The starting design was a 75-residue helical minibinder that rested its first and third helices against a bacterial four-helix bundle protein. All structures and effects described here were computed, and none was measured experimentally.

Target sequence: MVKMDKSYKNLKIWQKADLVFDMVCEDIKNWPNDKVANSISYQVLDSTGSISANIAEGYGRGGPREFEQFLRYSRGSCAETDNWLFKAQKRNFITDSRYKSYEKLMEELNIKESTK

Starting binder sequence: MSEEEIIDIANSIINIVLNLNDDIESLKKHLKLVEKYIPILEKYAGNEEADKVLRHAEHLRSKIRDRLKEKEEQQ

Folding the sequences together gives this model.
């Protein structure tokens, strides 16, 4: 097995994705213990974790084409995370202000969509 | 310190990848940055991180050049 390259931790995009995961971990501590909340929390932890995991895997493989593909996977995980956070917001598991904070961070993770 | 410079360049290269679009002026601006970084990274040949970042920079340079050429041919 090739020794793990940990240089992905120096990337600001990875650090930001890791921050989003930490925020989710903190927020779910206050959610009710019921089937809906538990389902959303499981799904959002998985999708949020995938954002940073895909960045780490793509950068660790060392090839630029692989990195671009894993960035696309990571962006898909951002969209999935937004889906679950929106559902959480609609149920008041997180505040509108908190959801806006997530939106801003995830927009920064997907800024290639510069237009106009 | 050379490690800090390599890390700063890595983050700049990735920021270009994340913001890459088909606007001709944006492409020219990004190409200028990438072309500036390549000789700097080449100074650190043999350093594992510099060599990795150089591969990303060279790929990005080629990609931007191809997009600019394609846009000019469409005019």
């Amino acid at each position: 097995m090739v020794k793990m390259d940990k240089s992905y931790k120096n990337l600001k995009i990875w650090q930001k994705a890791d921050l989003v995961f930490d925020m989710v971990c903190e927020d779910i501590k206050n959610w009710p213990n019921d089937k809906v909340a538990n389902s959303i929390s499981y799904q959002v932890l998985d999708s949020t974790g995938s954002i940073s995991a895909n960045i780490a895997e793509g950068y660790g493989r060392g090839g630029p084409r692989e990195f671009e593909q894993f960035l696309r996977y990571s962006r898909g995980s951002c969209a999935e995370t937004d889906n679950w956070l929106f559902k959480a917001q609609k149920r008041n598991f997180i505040t509108d202000s908190r959801y806006k904070s997530y939106e801003k961070l995830m927009e920064e993770l997907n800024i290639k969509e510069s237009t106009k | 310190m050379s490690e800090e410079e390599i890390i700063d360049i890595a983050n700049s290269i990735i920021n270009i990848v994340l913001n890459l679009n088909d606007d001709i002026e944006s492409l020219k601006k990004h190409l200028k940055l990438v072309e500036k970084y390549i000789p700097i990274l080449e100074k650190y040949a043999g350093n594992e991180e510099a060599d990795k970042v150089l591969r990303h920079a060279e790929h990005l340079r080629s990609k931007i050049r191809d997009r600019l050429k394609e846009k000019e041919e469409q005019q």

On binder helix 1, Asn11 hydrogen-bonded to the target backbone, while Ile14 and Leu18 met a hydrophobic surface formed by target Leu11, Ile13, Tyr59, Phe67 and Ile111. On binder helix 3, Glu49 and Lys52 engaged a polar patch around target Asp5, Ser7 and Tyr59. Farther along that helix, His56, His59 and Lys63 faced the target stretch from Pro64 to Glu68. Each round modified the best design so far, called the baseline.

## Round 1

Binder Leu18 was changed to Val and Asn19 to Tyr. Both had touched target Ile111, and the leucine also reached target Ile13. Predicted affinity decreased sharply. The variant could not be placed reliably, leaving open whether the shorter valine or the bulkier tyrosine was responsible.

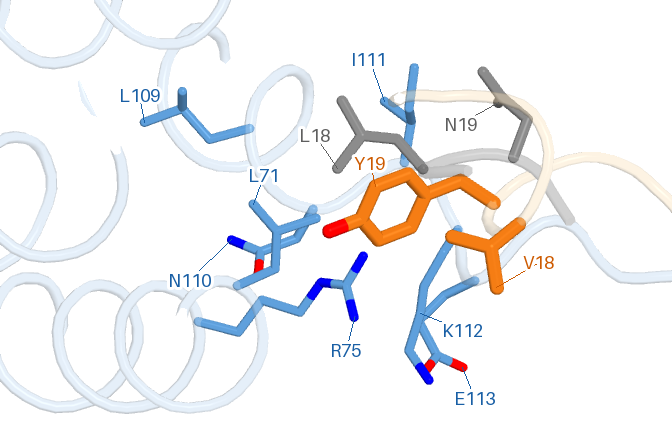
Leu18 to Val and Asn19 to Tyr, overlaid on the baseline pose near target Leu109 and Ile111, with old side chains gray, new ones orange and target residues blue. Dashes in these pictures mark polar contacts in a single prediction; the description keeps to bonds found in a majority of the models.

## Round 2

The binder swaps were Asn11 to His and Val17 to Leu. Asn11 had hydrogen-bonded to the backbone of target Asn10 and Lys12, whereas Val17 only grazed target Leu71 and Arg75. The result was a large predicted loss. The binder adopted a different pose, with His11 bonded to target Asn33 and Leu17 brushing target Leu45. The asparagine's backbone bonds may have helped set the original orientation.

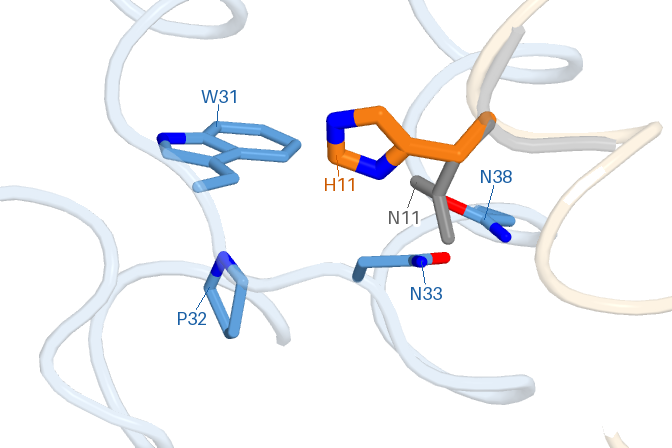
Asn11 to His near target Trp31, Pro32 and Asn33, with the old binder overlaid on the new pose.

## Round 3

Asn11 to His was next paired with Lys52 to Ile. Binder Asn11 had held the target backbone, and Lys52 had formed a salt bridge with target Asp5 and hydrogen bonds to target Ser7 and the Tyr59 backbone. The variant greatly underperformed in silico. No dependable pose emerged, plausibly because polar anchors on both helices were replaced together.

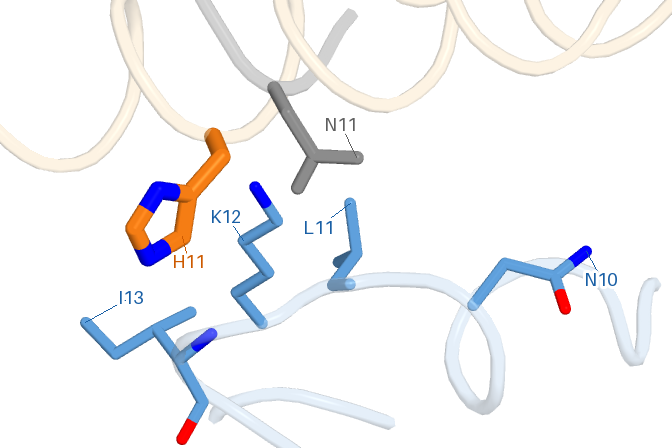
Asn11 to His beside target Asn10, Leu11, Lys12 and Ile13.

## Round 4

This round changed binder Asn15 to Val, Lys52 to Asn, Arg55 to Phe and His59 to Lys. Asn15 had lacked a steady partner, Lys52 had paired with target Asp5, Arg55 had skimmed target Gly62 and Pro64, and His59 had touched target Pro64, Arg65 and Glu68. The predicted effect was strongly negative. With the binding geometry uncertain, no single swap could be blamed.

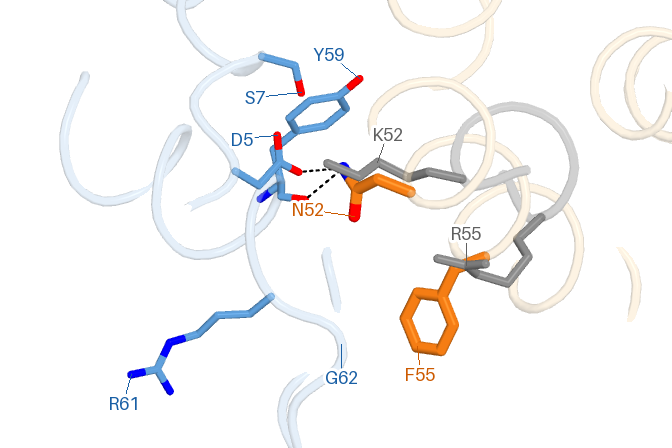
Lys52 to Asn and Arg55 to Phe near target Asp5, Ser7, Tyr59 and Gly62.

## Round 5

Binder Ala10, which lightly touched target Leu11 and Tyr59, was changed to His. Binder Glu49, which hydrogen-bonded to target Ser7 and Tyr59 near the like-charged Asp5, was changed to Gln. The pair was expected to hurt considerably. No reliable pose was found, but crowding by histidine may have outweighed any relief of charge repulsion.

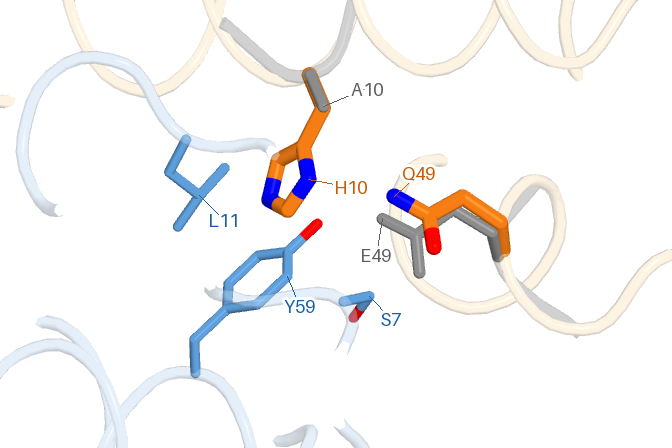
Glu49 to Gln and Ala10 to His, overlaid on the baseline pose beside target Ser7, Leu11 and Tyr59.

## Round 6

The binder received Asn21 to Gln and Lys52 to Thr. Asn21, in a loop, had brushed target Ser114, and Lys52 had engaged target Asp5, Ser7 and Tyr59. Predicted affinity was essentially unchanged, and the baseline was kept.

Binder Gln21 had no steady contact, but Thr52 hydrogen-bonded to target Asp5 and still lay against target Tyr59. Among other adjustments, binder Glu49 switched its hydrogen bonding to target Asn10, and binder Val17 reached target Phe67. A small polar residue could apparently stand in for the lysine in this setting.

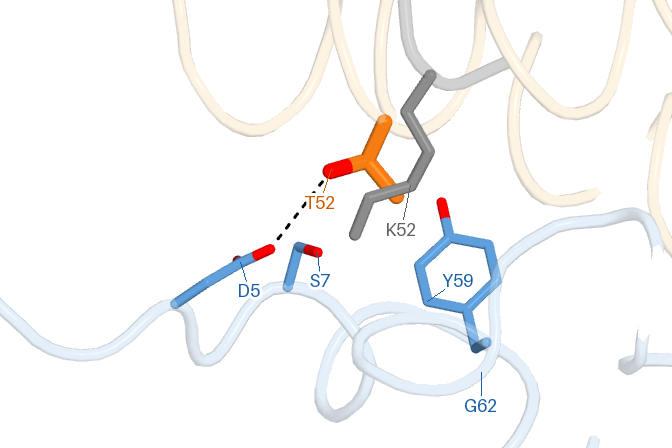
Lys52 to Thr with target Asp5, Ser7, Tyr59 and Gly62.

## Round 7

Binder Asn11 was changed to Gly and Glu49 to Met. The former had bonded to the target backbone, and the latter to target Ser7 and Tyr59. A large predicted loss followed, and the binder's position became uncertain. Neither replacement could reproduce those side-chain hydrogen bonds, and glycine may also have loosened helix 1.

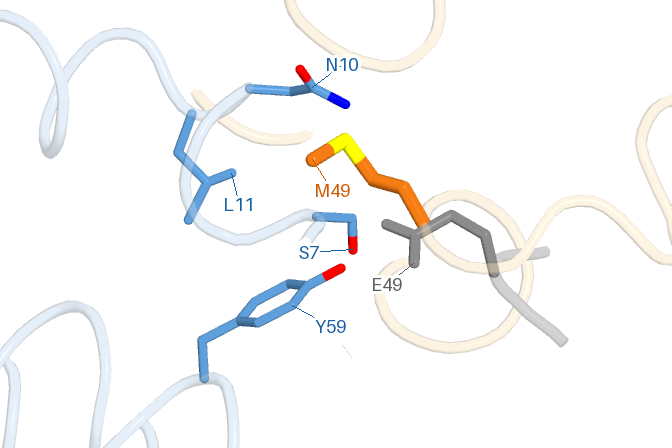
Glu49 to Met near target Ser7, Asn10, Leu11 and Tyr59.

## Round 8

Both Lys52 and His59 of the binder were changed to Ser. Their partners had included target Asp5 and Glu68, respectively. The variant underperformed in silico by a wide margin and had no well-defined pose. Serine, although polar, may have offered too little reach or packing surface at one or both sites.

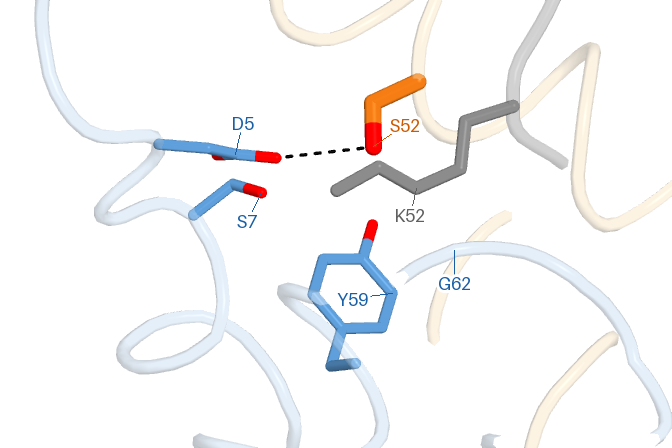
Lys52 to Ser beside target Asp5, Ser7, Tyr59 and Gly62.

## Round 9

The swaps on binder helix 3 were His56 to Tyr and His59 to Leu. His56 had rested against target Pro64 and Phe67, while His59 had touched target Pro64 and Arg65 and hydrogen-bonded to Glu68. Predicted affinity decreased steeply.

Binder Tyr56 spread onto target Tyr59, Gly62 and Gly63, but Leu59 retained only target Pro64. Binder Asn11 also lost its bond to target Asn10. The broader aromatic contact apparently did not compensate for the lost polar interactions.

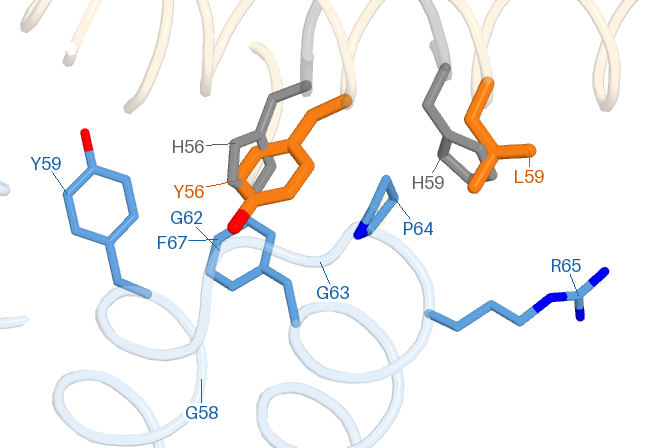
His56 to Tyr and His59 to Leu against target Tyr59, Gly62, Pro64, Arg65 and Phe67.

## Round 10

Binder Glu4, which had no steady target contact, was changed to Gln, and His59, facing target Pro64, Arg65 and Glu68, was changed to Tyr. The result was a large predicted gain, and both swaps entered the baseline.

Binder Tyr59 preserved the histidine's contacts, including the hydrogen bond, and added packing against target Glu68. Binder Lys63 and Arg67 also formed salt bridges with target Glu113. These additions may have contributed, but so may removal of the charge at binder position 4, since neither swap was tested alone.

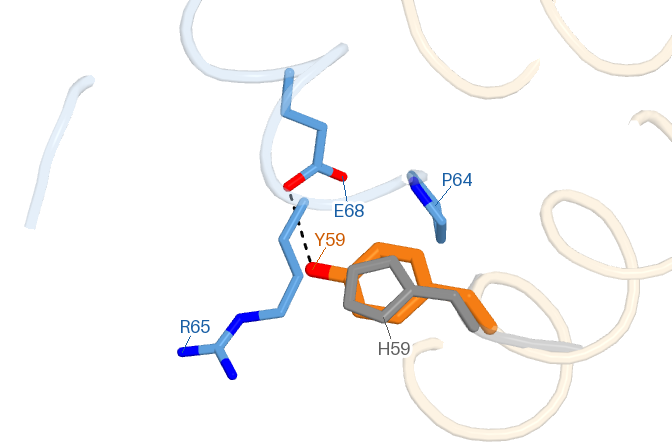
His59 to Tyr with target Pro64, Arg65 and Glu68.

## Round 11

Binder helix 3 received Glu48 to Asn, Glu49 to Asp, Arg55 to Thr and Tyr59 to Val. Glu48 had lacked a regular partner, and Arg55 had grazed target Gly62 and Pro64. Glu49 had bonded to target Ser7 and Tyr59, and the binder's tyrosine to target Glu68. The predicted effect was strongly negative. No trustworthy pose remained, perhaps because the shorter side chains at binder positions 49 and 59 could not reach their partners.

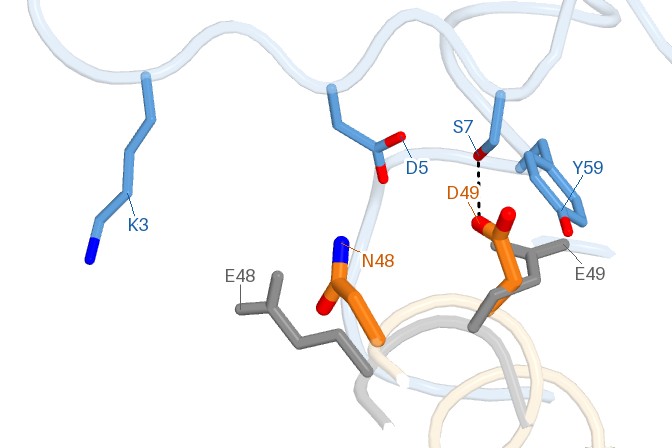
Glu49 to Asp and Glu48 to Asn near target Lys3, Asp5, Ser7 and Tyr59.

## Round 12

The binder swaps were Met1 to Ser, Ile14 to Val, Glu42 to Lys and Tyr59 to His. Met1 and Glu42 had made no lasting contact. Ile14 had touched target Leu11, Ile13, Tyr59 and Phe67, and the binder's tyrosine had lain against target Pro64, Arg65 and Glu68. The variant underperformed in silico.

Binder Val14 no longer reached target Tyr59, and His59 kept the hydrogen bond to target Glu68 without the packing. Thinner packing was a possible cause, although the other swaps could not be excluded.

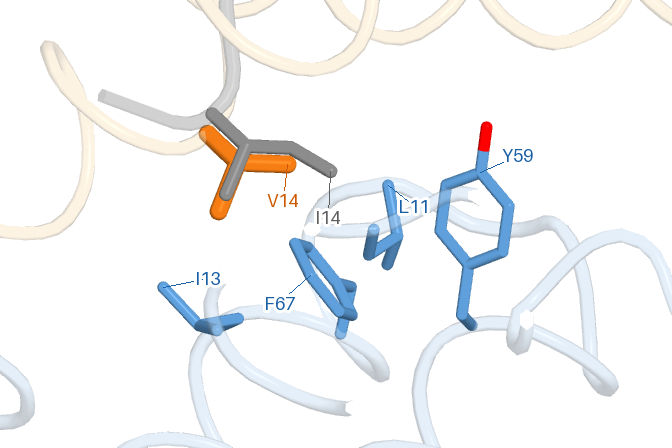
Ile14 to Val among target Leu11, Ile13, Tyr59 and Phe67.

## Round 13

This round changed binder Val17 to Ala, Leu20 to Val, Glu48 to Lys and Arg55 to Gly. Val17 had skimmed target Glu68, Leu71 and Ile111, and Leu20 had leaned on target Glu113. The other two had made little or no contact. The combination was expected to hurt substantially.

Binder Ala17 and Val20 made no steady contacts, and the salt bridges to target Glu113 disappeared. Those losses probably mattered, and glycine may have destabilized helix 3.

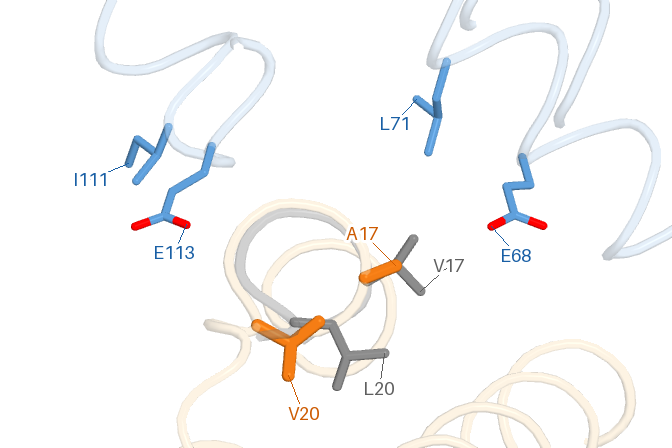
Val17 to Ala and Leu20 to Val near target Glu68, Leu71, Ile111 and Glu113.

## Round 14

The binder received Ile14 to Val, Val17 to Leu, Leu18 to Ile and Glu48 to Pro. Ile14 and Leu18 had covered the hydrophobic surface around target Ile13, Val17 had only brushed its edge, and Glu48 had lacked a steady contact. Predicted affinity increased, and this variant became the baseline.

Binder Val14 retained target Ile13 and Phe67, and Leu17 now also met Phe67. Binder Ile18 touched target Leu109 and Ile111 and kept a backbone hydrogen bond with target Lys112. Pro48 had no steady partner, though nearby binder Lys52 and His56 gained contacts with target Gly62 and Tyr59, respectively. Redistributing hydrophobic bulk may have improved the fit, but no swap could be credited alone.

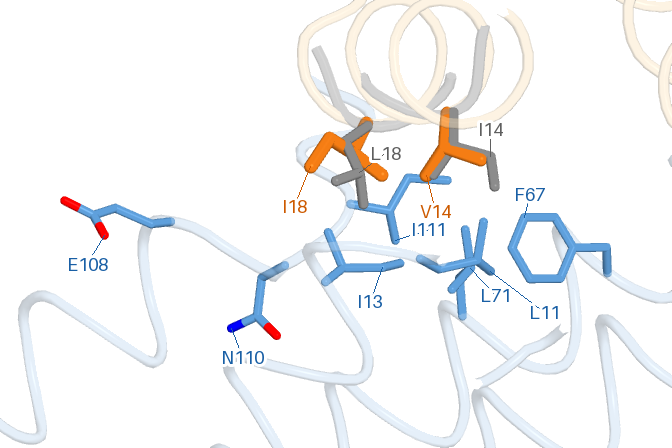
Leu18 to Ile and Ile14 to Val beside target Leu11, Ile13, Phe67 and Ile111.

## Round 15

Binder Gln4, without a steady partner, was changed to Lys, and Tyr59, against target Pro64, Arg65 and Glu68, was changed to His. The predicted effect was neutral, so the baseline stood.

Binder His59 kept target Pro64 and the hydrogen bond to Glu68, a residue that binder Leu17 now also touched. This suggested that either polar ring could serve here, and cautioned against assigning the round 10 gain to tyrosine alone.

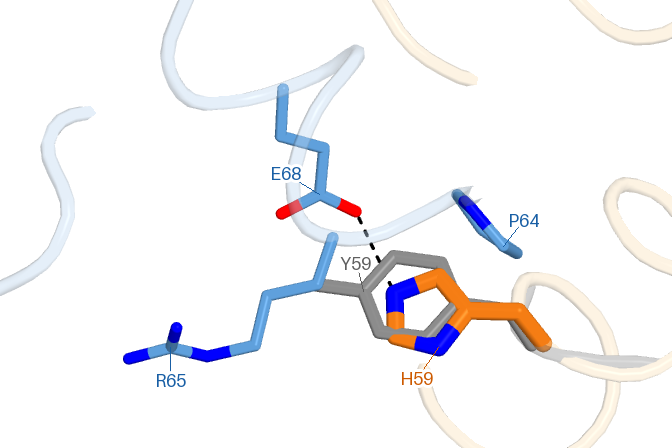
Tyr59 to His with target Pro64, Arg65 and Glu68.

## Round 16

The binder swaps were Ala10 to Val, Leu20 to Val, Asp22 to Glu and Glu49 to Asp. Ala10 had grazed target Leu11 and Tyr59, the two loop residues had no steady contacts in this baseline, and Glu49 had bonded to target Ser7 and Tyr59. Predicted affinity decreased greatly.

Binder Val10 pressed more fully on the alanine's partners, and Glu22 reached target Ser114. However, binder Asp49 lost the hydrogen bonds while remaining near target Asp5, and binder Lys52 lost its bond to target Ser7. The shorter acid probably kept the repulsion without the compensating bonds.

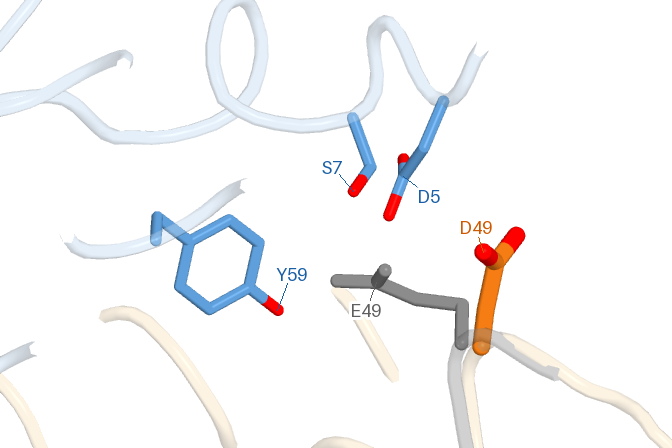
Glu49 to Asp beside target Asp5, Ser7 and Tyr59.

## Round 17

Binder Ile18 was changed to Leu, Arg55 to Asn, Tyr59 to Thr and Lys63 to Val. Ile18 had touched target Leu109, Ile111 and Lys112, and Arg55 had skimmed target Gly62 and Pro64. The tyrosine and lysine had both engaged target Glu68. The outcome was a large predicted loss.

The pose shifted, with binder Leu18 on target Ile13, Asn55 bonded to the target Gly62 backbone and Thr59 on target Pro64. Binder Val63 only brushed target Arg65 and Glu68. Losing both the hydrogen bond and the salt bridge to that glutamate was a likely contributor.

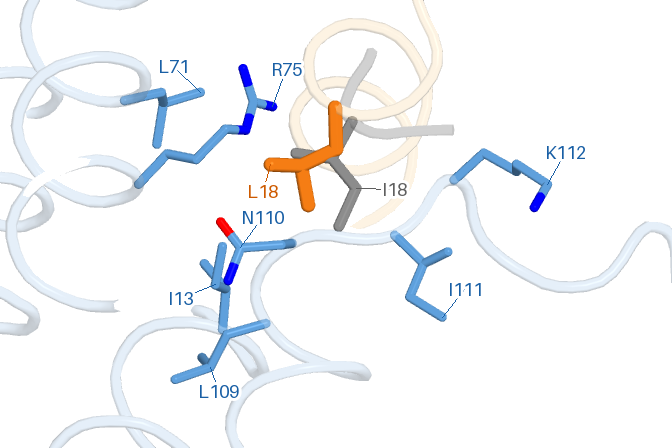
Ile18 to Leu near target Ile13, Leu109, Ile111 and Lys112.

## Final design and interface preferences

The best design came from round 14 and greatly outperformed the starting binder in silico. It carried Glu4 to Gln, Ile14 to Val, Val17 to Leu, Leu18 to Ile, Glu48 to Pro and His59 to Tyr, and its interface was predicted with confidence.

Final binder sequence: MSEQEIIDIANSIVNILINLNDDIESLKKHLKLVEKYIPILEKYAGNPEADKVLRHAEYLRSKIRDRLKEKEEQQ

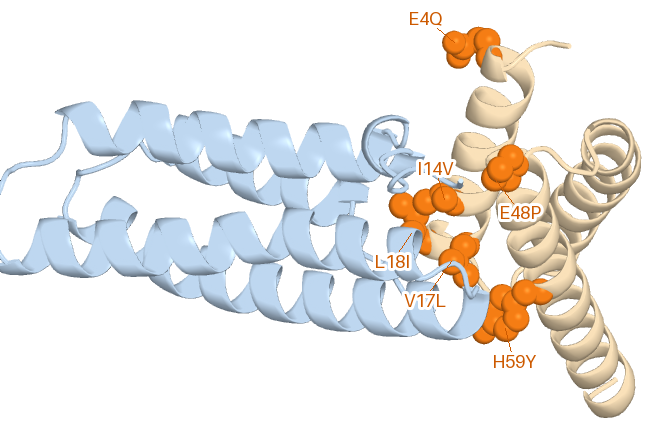
The final complex, with the target pale blue, the binder pale orange and side chains that differ from the start shown as orange spheres.

Because swaps were always combined, the preferences at individual positions remained inferences. On binder helix 1, the predictions favored Asn11 for bonding to the target backbone, and aliphatic side chains at positions 14, 17 and 18 to cover target Ile13, Phe67, Leu109 and Ile111.

On binder helix 3, they favored the reach of Glu49 toward target Ser7 and Tyr59, and a partner for target Asp5 at position 52, where Lys was retained and Thr appeared tolerated. Binder His56 suited the surface around target Pro64 and Phe67. Target Glu68 was best served by a hydrogen-bonding ring, Tyr or His, at binder position 59, together with Lys63.

The predictions disfavored combinations that replaced binder Asn11 or Glu49, enlarged Ala10, introduced glycine into a helix or removed the ring at position 59. Added packing was not expected to help when it came at the expense of the central polar contacts.